An arginine stands out from a helix of Pcc1, a KEOPS complex subunit from Haloarculaceae, offering a long aliphatic stem and a charged tip amid hydrophobic, polar and acidic neighbours. This surface is the target site for a nanobody (VHH). All structures here are computed models, and the outcomes are predictions drawn from them, not measurements.

Target sequence: MSSQLTVKAVDRDDDHYQVQFRETDDFDDLTTPDWARELAESELPGSDVQMGREETDEWRIQSVRVPADRVDGDGDAARKALQVVSLVTDHEMFESE

Starting nanobody: QVQLVETGGGLVQAGGSLRLSCAASGNISSFITLGWYRQAPGKQRELVAAIIGKRFLDYADSVQGRFTISRDNAKNAVYLQMNSLTPEDTAVYFCNAEKSFGGTPADEYSYWGQGTQVTVSS

Structure prediction before any mutation:
């Protein structure tokens, strides 16, 4: 089983770090549900989790945008992104698909 | 208020192993991140390993494959198994625990132990 979530890349733009959990963008549409958006904002204000669905209607994490003024460098951004992901992937709506 | 106490440090020959333990006075399941950092003389403190949430693991490149972080919620403890040690692993090792960032006062967000010395001789 090699589908365990890991950080694939960390890029920085103007105000955010973009923390990627997939090497390619396989989703036609990213459709983050409200419950996940609320979890991300609650855990890390200003953050944004990007999610999509595959054919099986299973949620998948694409990336997390992390406000640069909330973290100290790429490593910290990756750790904070994983904190958001841990809350989202543990949520009952994530697994109930 | 949570106190963290590291044990298990000491002197070891290169190629040897040590297991560090971090005992917490509070419930470690209430922390979103548990980790080990280290600091060698004249260097900045660096991340060694972390457990984020229930199962996500982050390791420094220099220790990947040699060190294993784990936790035991029943014993309120965090461990670092260190194998294939080299002199470059010589440092004071610190246990760290962090609460969820949102809604937590800054001075109650992160807790550190006092550290335990690991010395690897050639």
């Amino acid at each position: 089983m090699s589908s365990q979530l890991t950080v694939k890349a960390v890029d920085r733009d103007d105000d955010h770090y973009q923390v990627q959990f997939r090497e390619t963008d396989d989703f036609d549409d990213l459709t983050t549900p409200d419950w996940a958006r609320e979890l991300a904002e609650s855990e890390l204000p200003g953050s944004d989790v990007q999610m999509g669905r595959e054919e099986t209607d299973e949620w998948r994490i694409q990336s997390v945008r992390v406000p640069a003024d909330r973290v100290d460098g790429d490593g910290d951004a990756a750790r904070k992104a994983l904190q958001v992901v841990s809350l989202v992937t543990d949520h009952e709506m994530f697994e109930s698909e | 208020q949570v106190q963290l106490v590291e044990t298990g440090g000491g002197l070891v020959q290169a190629g040897g192993s040590l297991r560090l333990s971090c005992a917490a006075s509070g419930n470690i399941s209430s922390f979103i991140t548990l980790g080990w950092y280290r600091q060698a003389p004249g260097k900045q403190r660096e991340l060694v390993a972390a457990i984020i949430g229930k199962r996500f693991l982050d390791y420094a490149d220099s220790v990947q494959g040699r060190f294993t972080i784990s936790r035991d919620n029943a014993k309120n403890a965090v461990y670092l198994q260190m194998n294939s040690l080299t002199p470059e692993d010589t440092a004071v090792y610190f246990c760290n625990a962090e609460k969820s960032f949102g809604g937590t006062p800054a001075d109650e967000y992160s807790y550190w132990g006092q550290g335990t010395q690991v010395t690897v001789s050639s």

Numbering runs sequentially along each chain and follows no antibody scheme. Each step modifies the best design so far, called the working design, and is compared with it.

## Step 1: position 102

In the nanobody's CDR3, the replacement is glycine 102 to alanine. The starting design has no reliable placement on the target, so the glycine's contacts are unknown. The change is predicted to be neutral and is not kept. The placement remains too uncertain to interpret.

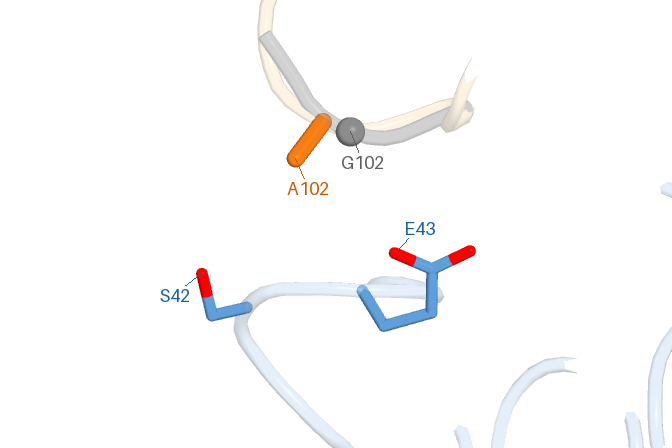
Glycine 102 to alanine, with the old residue in gray, the new one in orange and target Ser42 and Glu43 in blue. In every panel, a dashed line is a polar contact in that particular model; the description keeps to bonds found in a majority of the models.

## Step 2: position 52

CDR2 receives the replacement isoleucine 52 to arginine, again with no dependable contacts for the old residue. This is predicted to be harmful, and the isoleucine stays. Neither model is certain enough to show why.

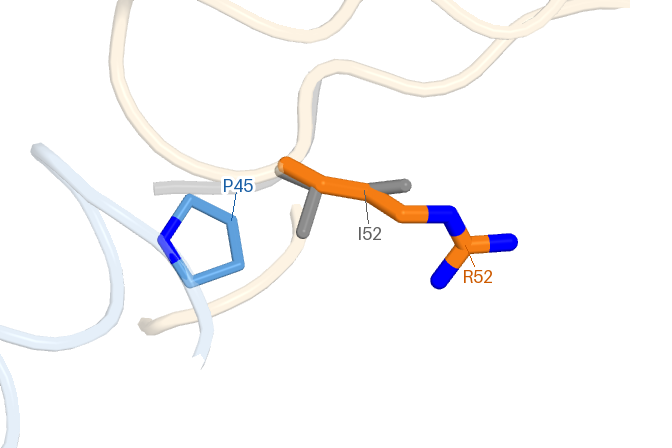
Isoleucine 52 to arginine, with target Pro45 and the old binder superimposed on the new pose.

## Step 3: position 58

Also in CDR2, this step changes aspartate 58 to leucine, where no partners can yet be assigned. The replacement is predicted to be very helpful and enters the working design. The nanobody now takes a well-defined position, with its Leu58 against target Ala78, Arg79 and Leu82. These residues, counting the arginine's stem, form a nonpolar patch that probably suits leucine far better than a carboxylate, which is costly to remove from water.

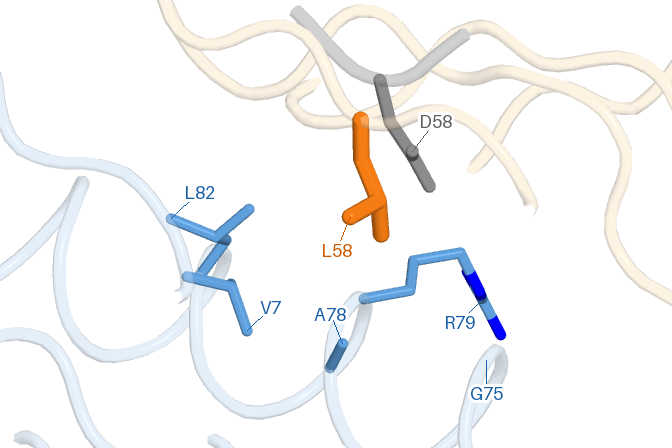
Aspartate 58 to leucine, with target Val7, Gly75, Ala78, Arg79 and Leu82.

## Step 4: position 33

Changing threonine 33 to serine removes a methyl group from a CDR1 residue that rests against target Arg79. Predicted to be helpful, the serine is carried forward. It hydrogen-bonds to target Arg79 and Gln83 and lies against the latter. Arg79 also gains contact with binder Ala50 and a hydrogen bond with binder Asn96, while its salt bridge to binder Glu98 gives way to simple packing. The smaller side chain may let these polar groups settle into better geometry.

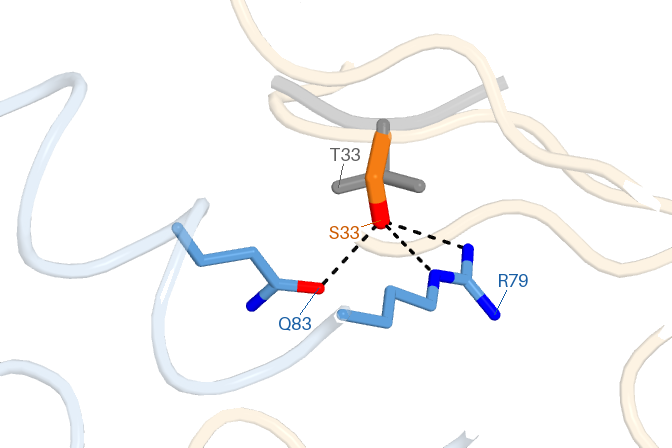
Threonine 33 to serine, with target Arg79 and Gln83.

## Step 5: position 102

Glycine 102 to alanine is tried on the present working design, where this CDR3 residue grazes target Ser42. The prediction is that it is harmless but no improvement, so glycine remains. Alanine meets Ser42 more fully while binder Glu98 loses contact with target Arg79, and the two small changes may cancel.

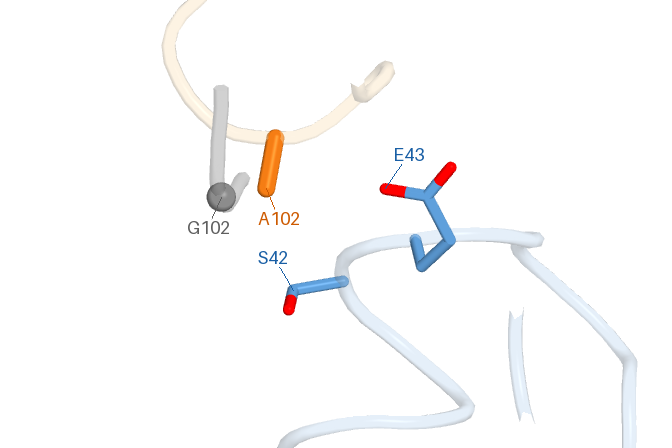
Glycine 102 to alanine, with target Ser42 and Glu43.

## Step 6: positions 58 and 104

Two replacements come together, leucine 58 to isoleucine and threonine 104 to leucine. Leu58 covers target Ala78, Arg79 and Leu82, whereas Thr104 in CDR3 has no consistent partner. The pair is predicted to be harmful and is dropped.

Ile58 no longer reaches Arg79, and Leu104 finds no lasting contact. Binder Ser33 loses its hydrogen bond to target Gln83, while binder Glu98 returns to a salt bridge with Arg79. Isoleucine's branch near the backbone may fit the patch less well, although neither replacement is tested alone.

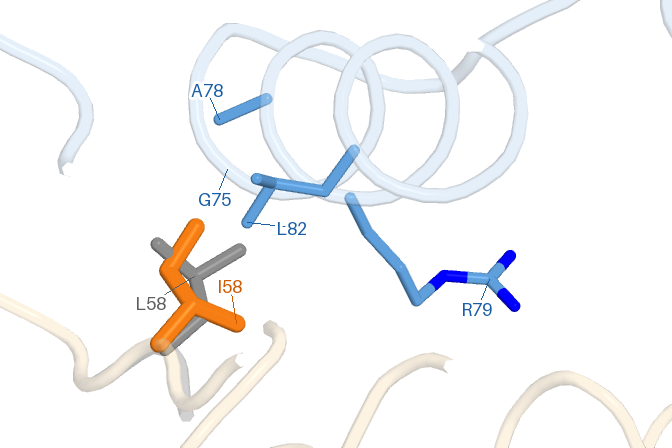
Leucine 58 to isoleucine, with target Gly75, Ala78, Arg79 and Leu82.

## Step 7: position 99

Lysine 99 to arginine preserves the charge of a CDR3 residue that has no stable contact with the target. Its predicted effect is neutral, and the working design stands. Arg99 only brushes target Glu43, probably too lightly to matter. Binder Glu98 gains a salt bridge to target Arg79, but binder Ser33 loses its hydrogen bond to target Gln83.

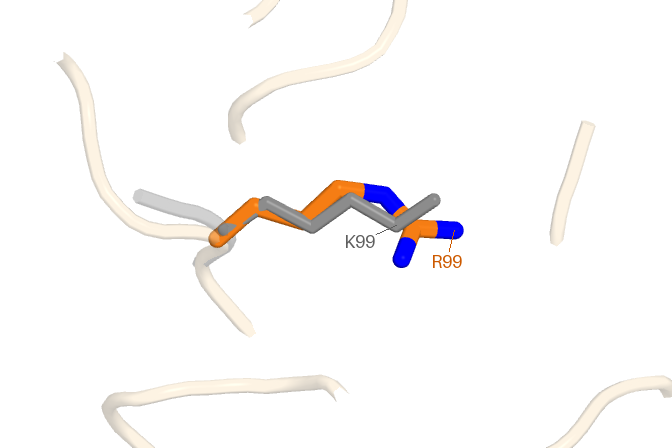
Lysine 99 to arginine, with no target residue near enough to draw.

## Step 8: position 54

The replacement lysine 54 to leucine affects a CDR2 residue that lightly touches target Ser86 and Asp90. It is predicted to be harmless, though without benefit, and is not adopted. Leu54 holds no contact with the target, suggesting that the lysine's proximity to acidic Asp90 contributes little.

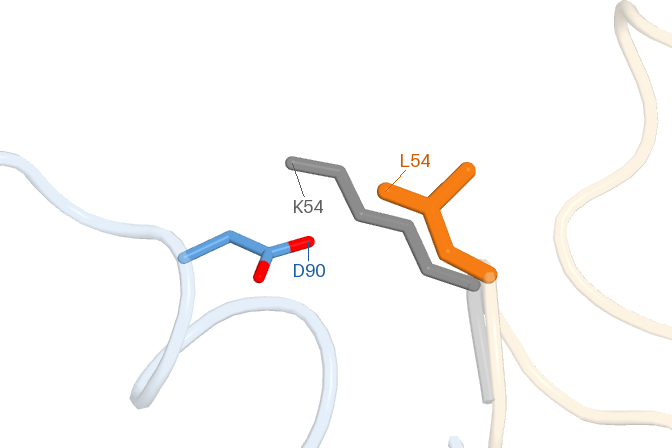
Lysine 54 to leucine, with target Asp90.

## Step 9: positions 33 and 104

Serine 33 to aspartate is combined with threonine 104 to arginine. The serine hydrogen-bonds to target Arg79 and Gln83, and the threonine lacks a regular partner. Together the replacements are predicted to be harmful, so neither is kept.

Asp33 forms a salt bridge with Arg79 and, like binder Glu98, a hydrogen bond to Gln83, while Arg104 remains unengaged. However, binder Ile32 loses its packing against Gln83, as Glu98 does against Arg79. Burying a charge may cost more than the salt bridge returns, though Arg104 could share the blame.

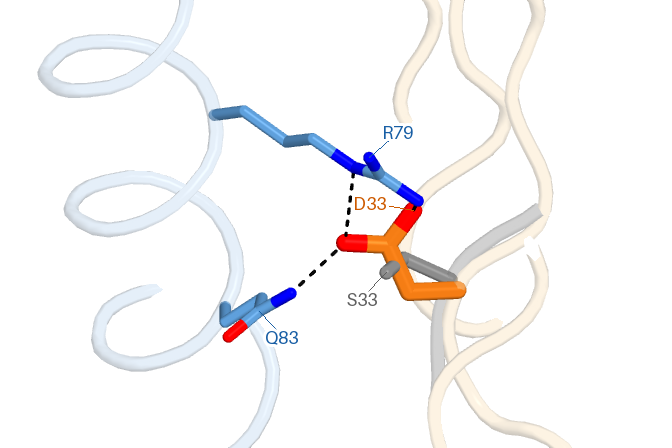
Serine 33 to aspartate, with target Arg79 and Gln83.

## Step 10: position 52

Isoleucine 52 to phenylalanine enlarges a CDR2 side chain seated against target Arg79, Leu82 and Gln83. This is predicted to be very harmful and is discarded. The nanobody can no longer be placed reliably, plausibly because there is too little room against the helix for a rigid ring.

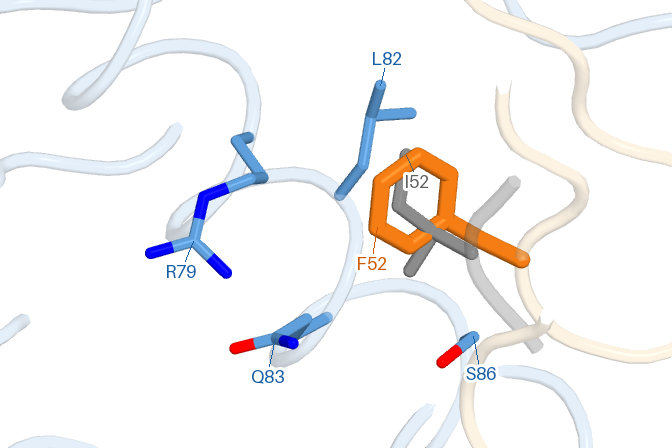
Isoleucine 52 to phenylalanine, with target Arg79, Leu82, Gln83 and Ser86.

## Step 11: position 110

In CDR3, serine 110 to alanine takes the hydroxyl from a residue with no persistent target contact. The change is predicted to be neutral, and serine is retained. Alanine does not engage the target either, as expected for a position outside the interface.

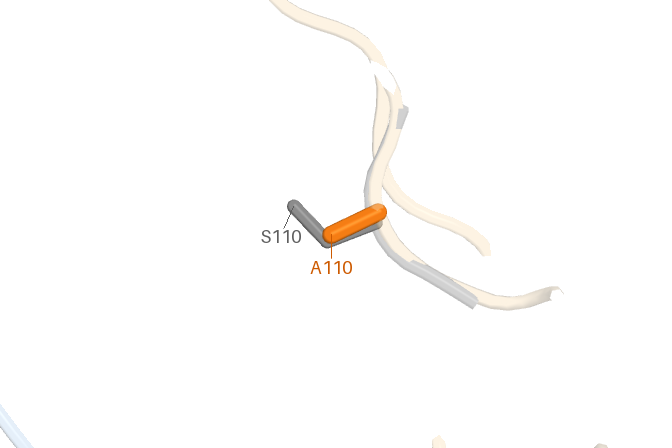
Serine 110 to alanine, with no target residue close enough to show.

## Step 12: positions 56 and 58

Both replacements lie in CDR2: phenylalanine 56 to leucine and leucine 58 to glutamate. Phe56 spans target Leu5, Leu82, Val85 and Ser86, while Leu58 occupies its patch on target Ala78, Arg79 and Leu82. The combination, predicted to be very harmful, is rejected. No well-defined complex remains. Losing the broad ring and putting charge on a nonpolar patch could each contribute, and their effects cannot be separated.

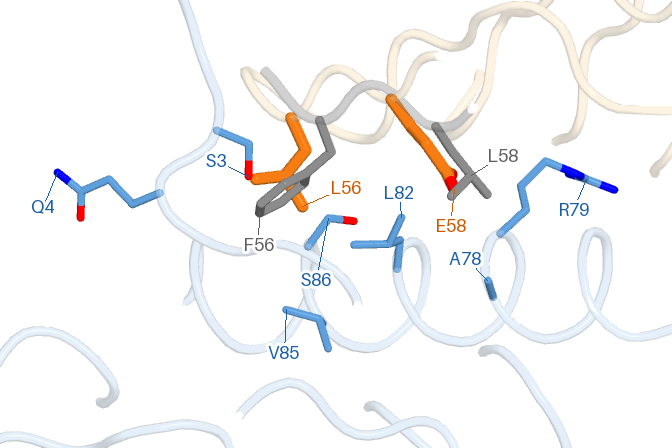
Phenylalanine 56 to leucine and leucine 58 to glutamate, with target residues including Ala78, Arg79, Leu82, Val85 and Ser86.

## Step 13: positions 58 and 106

Leucine 58 to aspartate accompanies alanine 106 to aspartate. The leucine contacts target Ala78, Arg79 and Leu82, while the CDR3 alanine has no steady partner. This pair is predicted to be severely harmful and is set aside. The placement becomes uncertain again. Because position 58 reverts to its state before step 3, it is the likelier cause, even with a positive target arginine nearby.

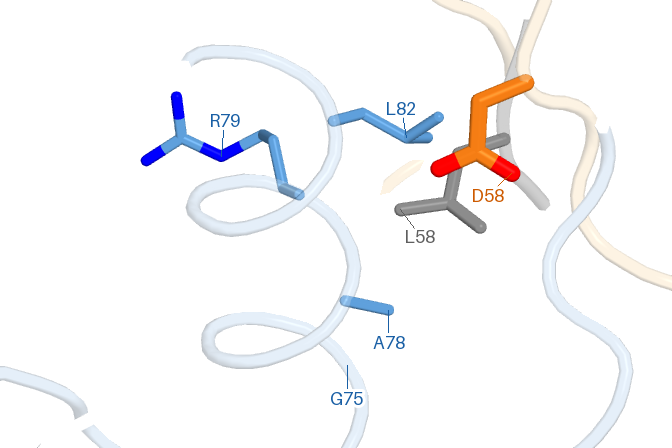
Leucine 58 to aspartate, with target Gly75, Ala78, Arg79 and Leu82.

## Step 14: position 96

Asparagine 96 to alanine removes a CDR3 amide that hydrogen-bonds to target Arg79. The replacement is predicted to be harmless, but brings no gain and is not kept. Ala96 has no lasting target contact, and binder Tyr37 and Glu98 stop packing against Arg79. Glu98 instead forms a salt bridge with it, which may compensate.

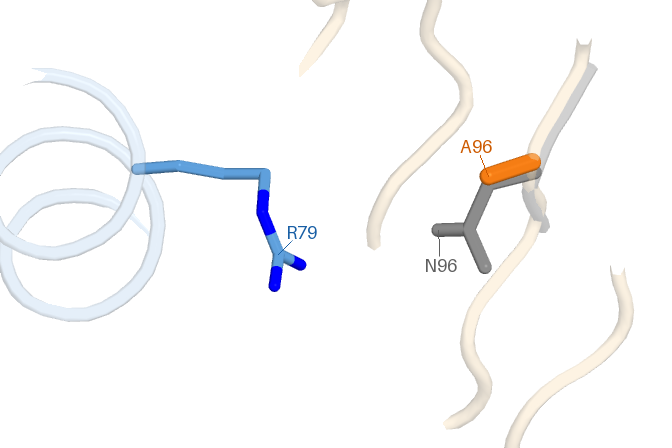
Asparagine 96 to alanine, with target Arg79.

## Step 15: positions 52 and 101

This step pairs isoleucine 52 to valine with phenylalanine 101 to proline. Ile52 touches target Arg79, Leu82 and Gln83, whereas Phe101 in CDR3 has no consistent contact. The pair is predicted to be helpful, and both join the working design.

Val52 keeps only Leu82 and Gln83, Pro101 meets target Glu43, and binder Ser33 adds a backbone hydrogen bond to Arg79. Binder Phe56 and Glu98 lose their packing against target Val85 and Arg79, respectively. Valine may give the arginine room and proline may stiffen CDR3, but neither can be credited alone.

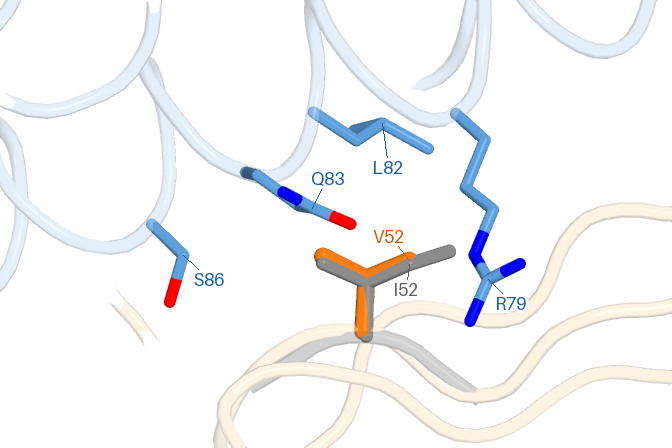
Isoleucine 52 to valine, with target Arg79, Leu82, Gln83 and Ser86.

## Step 16: positions 56 and 58

Phenylalanine 56 to tyrosine is combined with leucine 58 to aspartate. Phe56 now lies against target Leu5, Leu82 and Ser86, and Leu58 against target Ala78, Arg79 and Leu82. The predicted effect is very harmful, and the working design is unchanged. The model again lacks a reliable placement, as with every acidic residue tried at position 58. Aspartate could account for this, so little can be concluded about tyrosine.

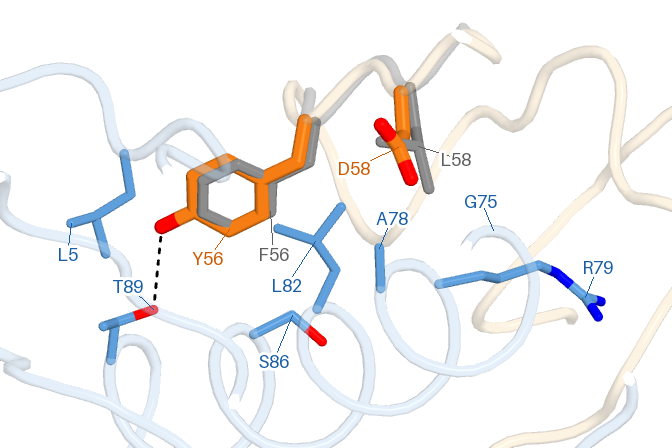
Phenylalanine 56 to tyrosine and leucine 58 to aspartate, with target residues including Leu5, Ala78, Arg79, Leu82 and Ser86.

## Step 17: positions 52 and 53

Adjacent CDR2 residues change, valine 52 to alanine and glycine 53 to arginine. The valine rests on target Leu82 and Gln83, and the glycine skims target Ser86. These replacements are predicted to be harmful and are not carried forward.

Ala52 retains only Leu82, while Arg53 forms a salt bridge with target Asp90. Binder Arg55 gains contact with target Gln4 and a backbone-to-backbone hydrogen bond with target Leu5, and binder Phe56 regains target Val85. In the nanobody's framework, however, Tyr37 loses its hydrogen bond to target Asp76 and Leu47 leaves target Arg79. The nanobody may be trading central contacts for less valuable peripheral ones, through either replacement or both.

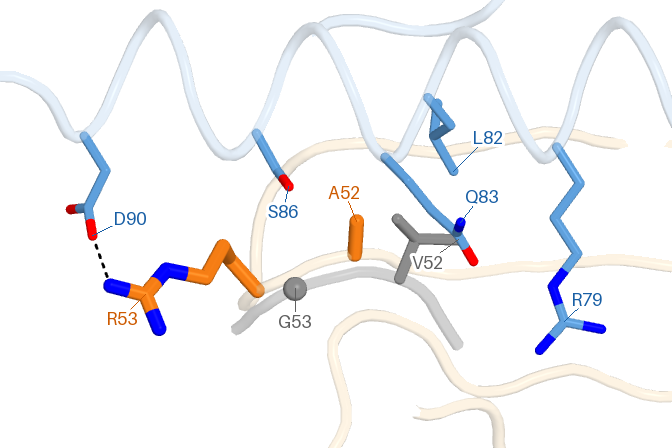
Valine 52 to alanine and glycine 53 to arginine, with target Arg79, Leu82, Gln83, Ser86 and Asp90.

## What the predictions favor

The best design is that of step 15, which carries threonine 33 to serine, isoleucine 52 to valine, aspartate 58 to leucine and phenylalanine 101 to proline. It is predicted to be a far better binder than the starting nanobody, and its interface is modelled with confidence.

Final sequence: QVQLVETGGGLVQAGGSLRLSCAASGNISSFISLGWYRQAPGKQRELVAAIVGKRFLLYADSVQGRFTISRDNAKNAVYLQMNSLTPEDTAVYFCNAEKSPGGTPADEYSYWGQGTQVTVSS

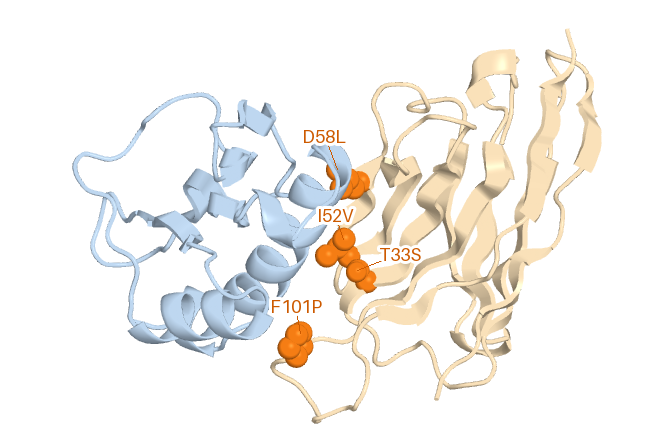
The final complex, with the target pale blue, the binder pale orange and side chains that differ from the start as orange spheres.

The predictions favor a binder that surrounds target Arg79 and covers the nonpolar surface around target Leu82. Binder Tyr37, Leu47, Ala50 and Leu58 lie against the arginine, while Ser33, Tyr37 and the replaceable Asn96 hydrogen-bond to it. Around this core, binder Ile32 meets target Gln83 and Leu87, binder Glu98 pairs with target Lys80, and binder Ser100 and Pro101 contact target Glu43.

On the nanobody, the clearest preference is for leucine at position 58, followed by a small, neutral hydroxyl side chain at 33. Position 52 suits a medium aliphatic residue, best as valine alongside proline at 101. Phenylalanine at 56 is worth retaining for its contacts, although it is never varied alone. The predictions argue against acidic residues at 58 and bulky ones at 52, and less firmly against aspartate at 33 or alanine at 52. They show no benefit from the single replacements at 54, 99, 102 and 110, nor from new salt bridges that come with a loss of central contacts.